Shaping a minibinder against a Brachionus tetraphosphatase

The target, asymmetrical bis(5'-nucleosyl)-tetraphosphatase from Brachionus, or possibly one domain of it: MSNRLASGIILFRKVLGSIEYLLLQTSYGINHWTPPKGHLDDGEDFLTAAIRETREEAGLEFNEDYALLSNECTVESNYVIDDKIPKRVVYWIAEMKNADREIKLSDEHIKYGWFRLNDACDIVQYEEMKKVLIKADAFIINRIKH

The starting design, a minibinder of 84 residues: QLSDEEIIRLLNPLLDRLIERYNEVDRRLNRARRKLARGGGSAAIAAAIARDEAAKEALRAGIRIVLRMINAYRKRAQRQAQQQ

A model of the two together, with the target as the first chain:
Amino acid sequence: MSNRLASGIILFRKVLGSIEYLLLQTSYGINHWTPPKGHLDDGEDFLTAAIRETREEAGLEFNEDYALLSNECTVESNYVIDDKIPKRVVYWIAEMKNADREIKLSDEHIKYGWFRLNDACDIVQYEEMKKVLIKADAFIINRIKH
Amino acid sequence: QLSDEEIIRLLNPLLDRLIERYNEVDRRLNRARRKLARGGGSAAIAAAIARDEAAKEALRAGIRIVLRMINAYRKRAQRQAQQQ
């Protein structure tokens, strides 16, 4: 069951009056766009996996390159593969410390982009990912007002 | 007459080029802003920043248009596949 559990980090940056989200395009399958994410290794907790996958897929280091909005603030994507296999992805939300930090992709991804919410929702192909991004944006907007 | 799949196939390279160009302009703009913040500003750097800000917004608008087109053709192709 751990192979059906995954986690990742929805990374955002603030660029003069707007919020942009980091999405990566996979090099396999139908070339989905998602935040950095991946399956948990055996015995690994969700946050540890999210941090590891973000380092592996985007070249970004926890605390050095980004900070979690909250250790307790997560959003989840839940869906079923092939009408039988449940898939759960837990995302933390994090702000980039440097908006111009270069993204270093692994071989599993072919490109990246920074997208405002509407564009991010249009480029992701799964409706569940769209819902996750909208919820994350609401958390971010509420937090920034304070 | 082009099929929905052929149109999507033509639009995807356009989307890729727009995203790549957006990333290029974004990196150039961020470098220019760092120079300005460190007190290395000039009228030329300020003009370049304004120009790149406008270019980013134009590229974002283009990306959005192309994405909406791709998604519209995908939805049409899906409806036609369900009818068969």

The binder lays two helices against the target. The first meets strand residues, including R13, E20, K111 and Y112, and loop residues such as W33 and D100. The second meets R116 and a target helix bearing N118, D119, D122 and I123. All structures and shifts in binding here come from computation, and none is measured. Each design is compared with the parent, the best design so far.

Q: What happens with L15F and N23K, both in the binder's first helix?

A: Predicted affinity is far lower. In the parent, L15 only grazes target I123, while N23 rests against target Y112 and hydrogen-bonds to its backbone. Lysine may be too long to keep that bond, but the design cannot be docked reliably, and the larger F15 could also be responsible.

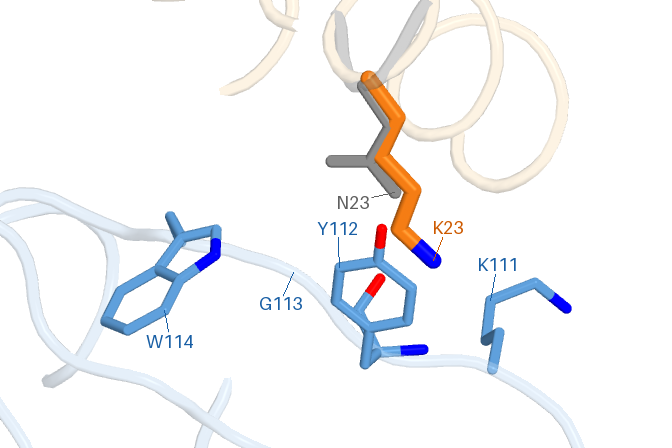
N23K overlaid on the parent's pose near target K111, Y112, G113 and W114, with the old side chain gray, the new one orange and target residues blue. Throughout, dashed lines are the polar contacts of just the one model drawn; some don't hold up in repeat predictions, and the text doesn't count them.

Q: What about R64N, in the second helix?

A: It ranks much lower, with no dependable pose. R64 lies against target N118 and forms salt bridges with D119 and D122. Short, neutral asparagine presumably lacks the reach and charge this acidic patch calls for.

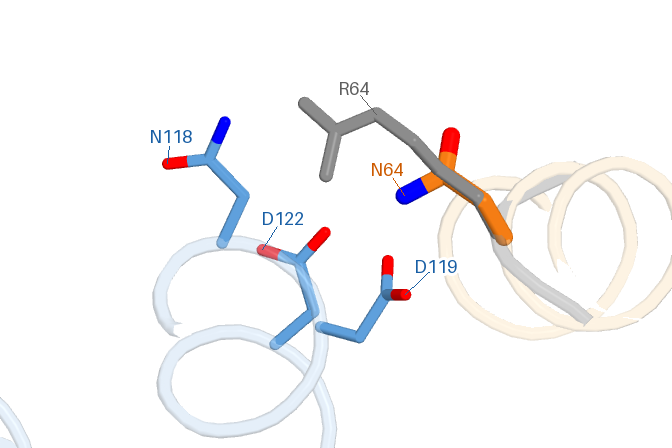
R64N overlaid on the parent's pose beside target N118, D119 and D122.

Q: How do Q1G, D26E and N30F fare together?

A: The calculation strongly disfavors them and leaves the binding geometry unresolved. The parent's terminal Q1 has no lasting contact, D26 pairs with target R13 close to the acidic target E20, and N30 touches target D100. Glutamate keeps the charge but may misplace it, though no change is isolated.

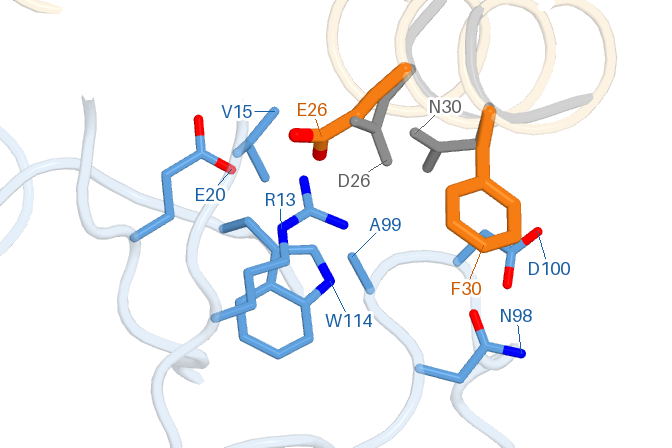
D26E and N30F overlaid on the parent's pose, with target R13, E20, A99 and D100 among the neighbors.

Q: And R33V with L67Y, one in each helix?

A: This design is predicted to bind far worse. R33 leans on target L16, and L67 on target D122 and I123. Valine may fall short, or tyrosine may crowd the target helix; without a trustworthy pose we cannot tell.

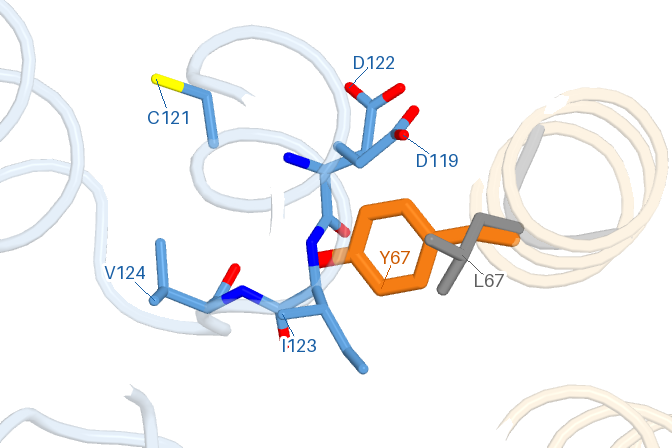
L67Y overlaid on the parent's pose by target D119, D122 and I123.

Q: Suppose we make D26S and E53A?

A: Predicted affinity is again much lower, and placement is uncertain. Both changes remove a negative charge. E53 merely brushes target L16, so losing the salt bridge from D26 to target R13 seems the likelier cause.

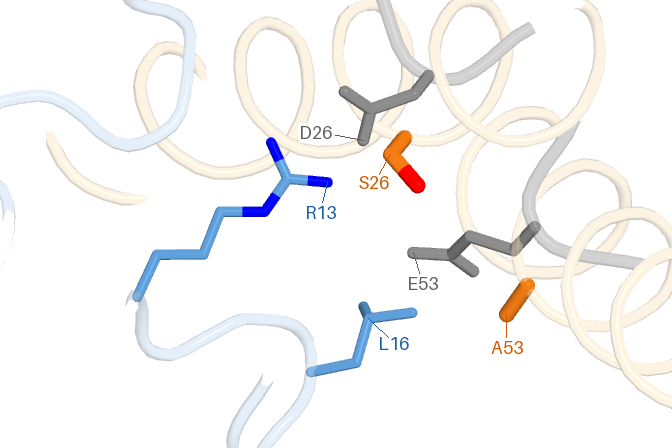
D26S and E53A with target R13 and L16.

Q: What does D26L do alongside N30F?

A: The pair ranks far lower and finds no convincing pose. Leucine cannot pair with target R13, and phenylalanine adds bulk where N30 meets target D100. Designs with glutamate, serine or leucine at 26 have all fallen, hinting that both aspartate's length and charge matter, although each carries other changes.

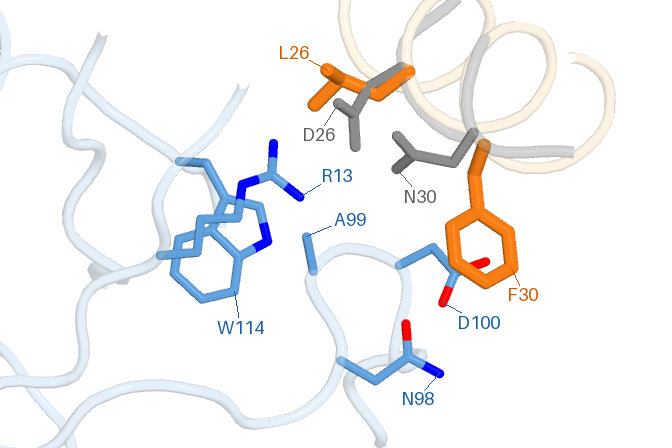
D26L and N30F overlaid on the parent's pose near target R13, A99 and D100.

Q: How does R64L compare with the parent?

A: It is heavily disfavored by the calculation, which cannot settle on a pose. Leucine, like asparagine, offers no charge to target D119 and D122. Two single changes now suggest that this parent depends on the arginine's salt bridges.

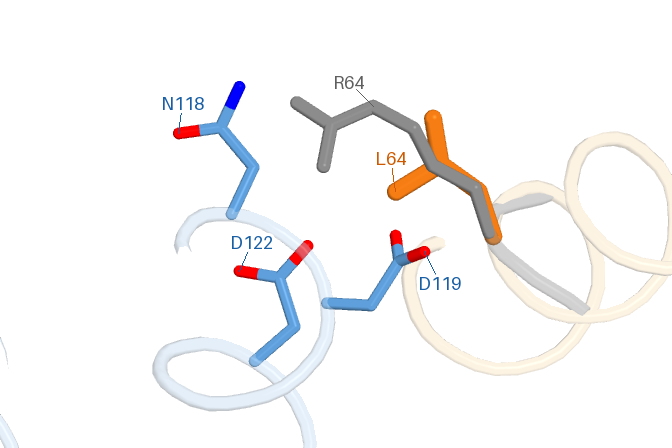
R64L overlaid on the parent's pose beside target N118, D119 and D122.

Q: What follows from D16S, R60N and L67Y?

A: Predicted binding is far worse, with no reliable complex to inspect. D16 ordinarily pairs with target K111, and R60 pairs with target D119 while lying against the like-charged R116. Both salt bridges are given up as tyrosine replaces the leucine facing target D122 and I123, and any of these could contribute.

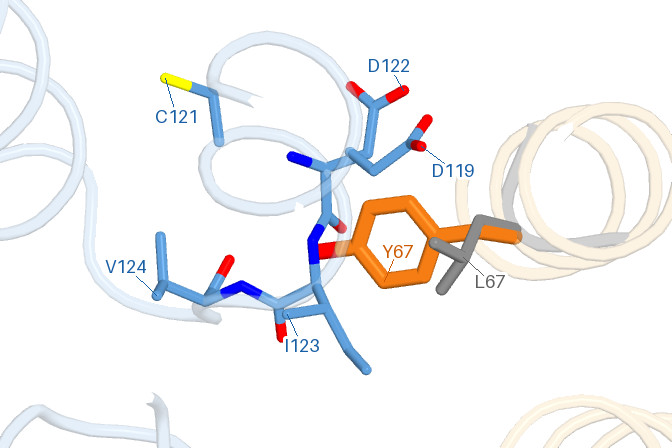
L67Y overlaid on the parent's pose near target D119, C121, D122 and I123.

Q: What of N12E with N30F?

A: This design ranks higher and becomes the parent. Position 12 has no persistent target contact before or after, and F30 sits against target D100 as asparagine did. The ring may cover more of that loop, but the contacts do not reveal which change helps. F30 is tolerated here, which casts more suspicion on its earlier companions, D26E and D26L.

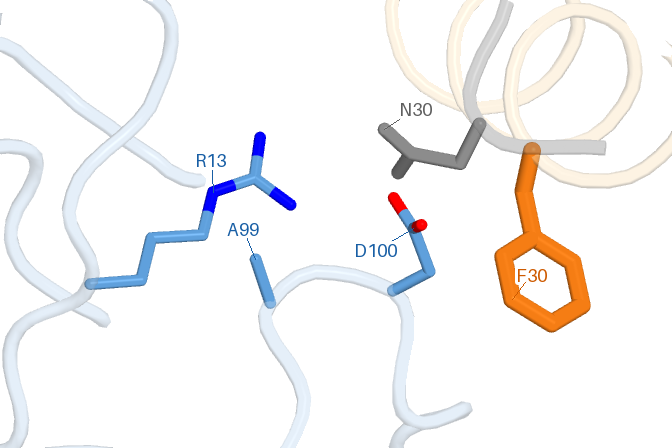
N30F with target R13, A99 and D100.

Q: What happens when the binder's own E20 is shortened by E20D?

A: Predicted affinity is higher, and the change is carried forward. The glutamate has no steady partner, whereas D20 forms a salt bridge with target K111, and binder I19 now also packs against that lysine. The shorter side chain apparently holds its charge where K111 can use it.

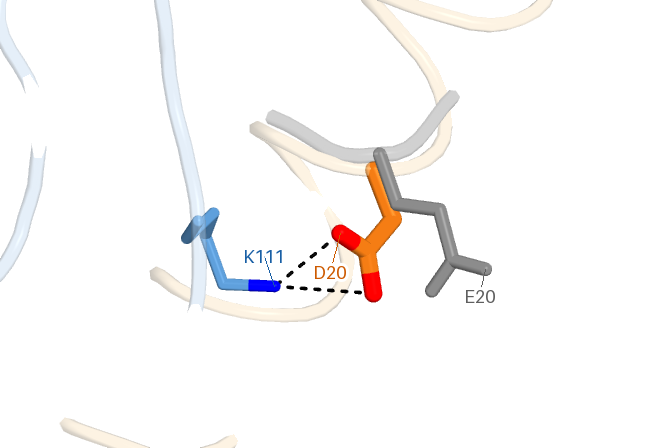
E20D beside target K111.

Q: How does Y22M fare in the first helix?

A: It is predicted to bind worse, so tyrosine stays. Y22 hydrogen-bonds to target E20, while methionine has no hydroxyl and only skims target W114. Binder K56 picks up a salt bridge with target E20, which seemingly does not make up for the loss.

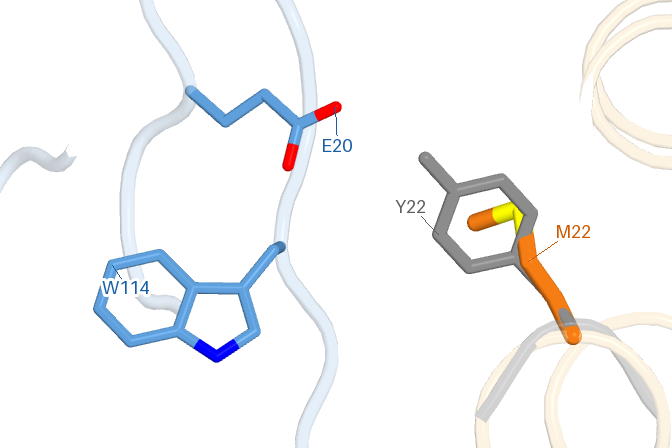
Y22M with target E20 and W114.

Q: What about N23E together with E57W?

A: The design ranks far lower, and its pose is unreliable. Glutamate cannot donate a hydrogen bond as asparagine can, which may cost the link to the backbone of target Y112. Tryptophan, meanwhile, removes E57's salt bridge with target R116. Either loss could matter.

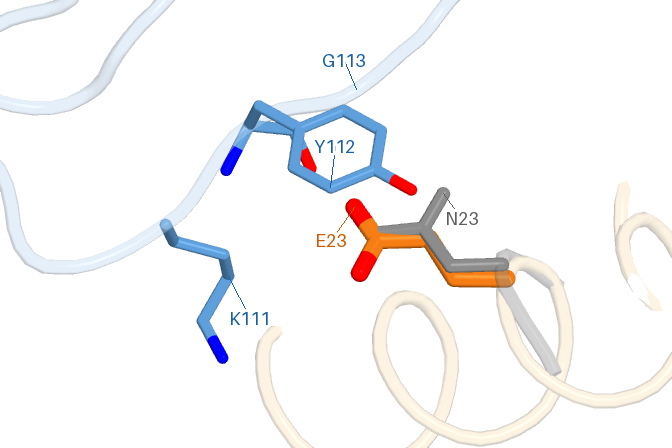
N23E overlaid on the parent's pose by target K111, Y112 and G113.

Q: And Y22M combined with I45N and N71I?

A: The calculation disfavors this combination. M22 holds no steady contact in place of the bond to target E20, and position 45 stays off the interface. I71 exchanges a hydrogen bond to the backbone of target D122 for packing, and binder R74 loses touch with target Q125. Since Y22M ranks lower alone, it may be explanation enough.

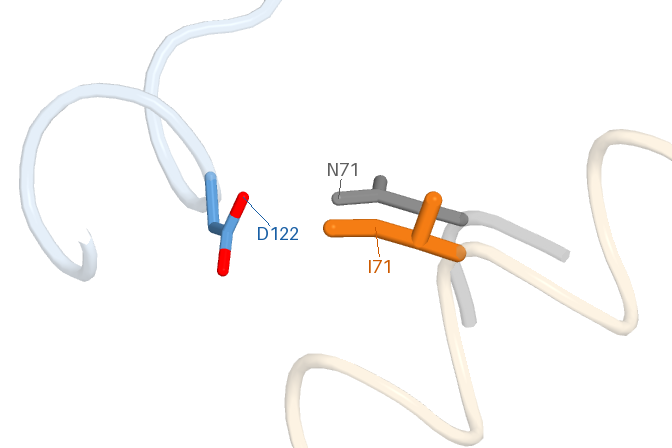
N71I beside target D122.

Q: Where do I45N, K56L and A81R, all in the second helix, leave us?

A: They are favored by the calculation, and all three pass into the new parent. K56 sits near target R13, positive against positive, whereas L56 packs on target L16. Binder E57 also gains contact with L16, and L67 with target D119. Positions 45 and 81 have no regular partners, so swapping repulsion for nonpolar contact is the plausible cause, though it is not tested alone.

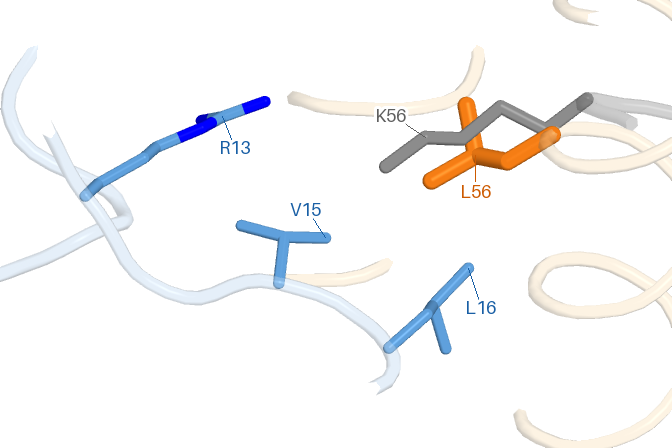
K56L with target R13, V15 and L16.

Q: What do I70L, N71I and R76L do?

A: Predicted affinity is about the same, and the parent stands. Positions 70 and 76 engage no target residue consistently. I71 again trades the backbone bond for packing on target D122, and binder R68 gains a salt bridge with that aspartate. Gains and losses may roughly cancel.

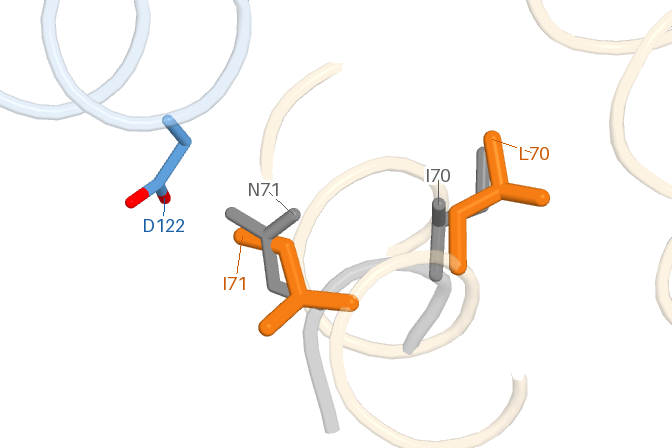
N71I and I70L near target D122.

Q: What is the effect of R21A, in the first helix?

A: It ranks about level with the parent and is not kept. Neither arginine nor alanine makes a lasting target contact, which fits a position with little role in the interface.

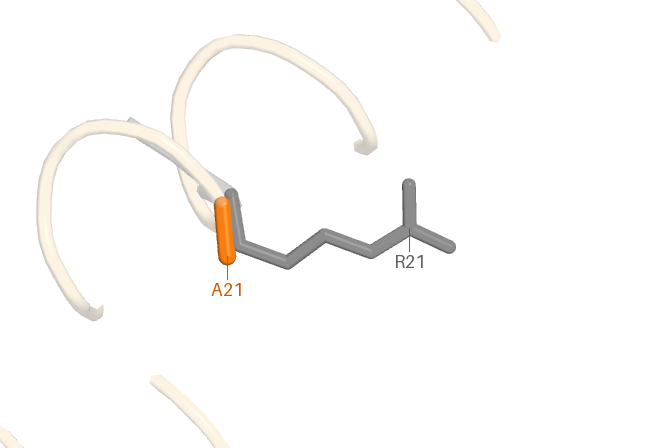
R21A, with no target residue near enough to be drawn.

The best design overall carries N12E, E20D, N30F, I45N, K56L and A81R. It ranks far higher than the start, and its interface is predicted with confidence.

Its sequence: QLSDEEIIRLLEPLLDRLIDRYNEVDRRLFRARRKLARGGGSAANAAAIARDEAALEALRAGIRIVLRMINAYRKRAQRQRQQQ

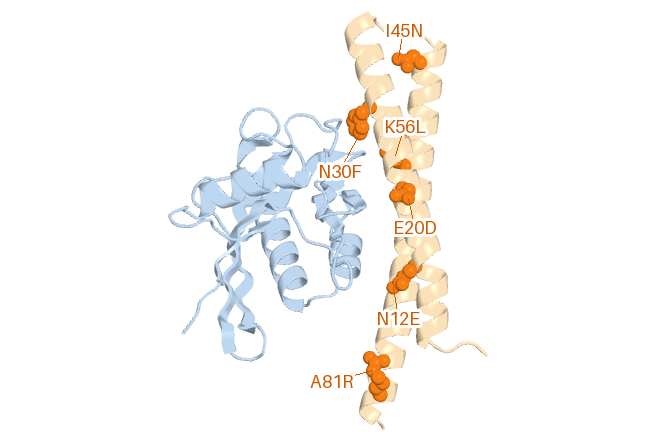
The whole final complex, with the target pale blue, the binder pale orange and side chains that differ from the start as orange spheres.

What does this target want, then? On the binder's first helix, the predictions favor aspartates at 16 and 20 for target K111 and at 26 for target R13, with nonpolar I19 against target W33, K111 and F115. They favor hydrogen bonders at 22 and 23, tyrosine for target E20 and asparagine for the Y112 backbone. Binder R27 also bonds to Y112, while F30 covers target A99 and D100, and R34 pairs with D100. The single changes make D20 and Y22 the best supported of these choices.

On the second helix, the predictions favor leucine at 56 against target L16, glutamate at 57 for target R116, and leucine at 67 against target D119, D122 and I123. Position 71 appears to accept a hydrogen bond or nonpolar packing. Arginine is the safer choice at 64, since both replacements rank far lower in the starting design, although its salt bridges are not among the final contacts.

The calculations argue against removing the hydroxyl at 22 or the charge at 64. Less firmly, because these changes come in groups, they discourage replacing N23 or D26, putting tyrosine at 67, or setting a positive charge at 56 beside target R13.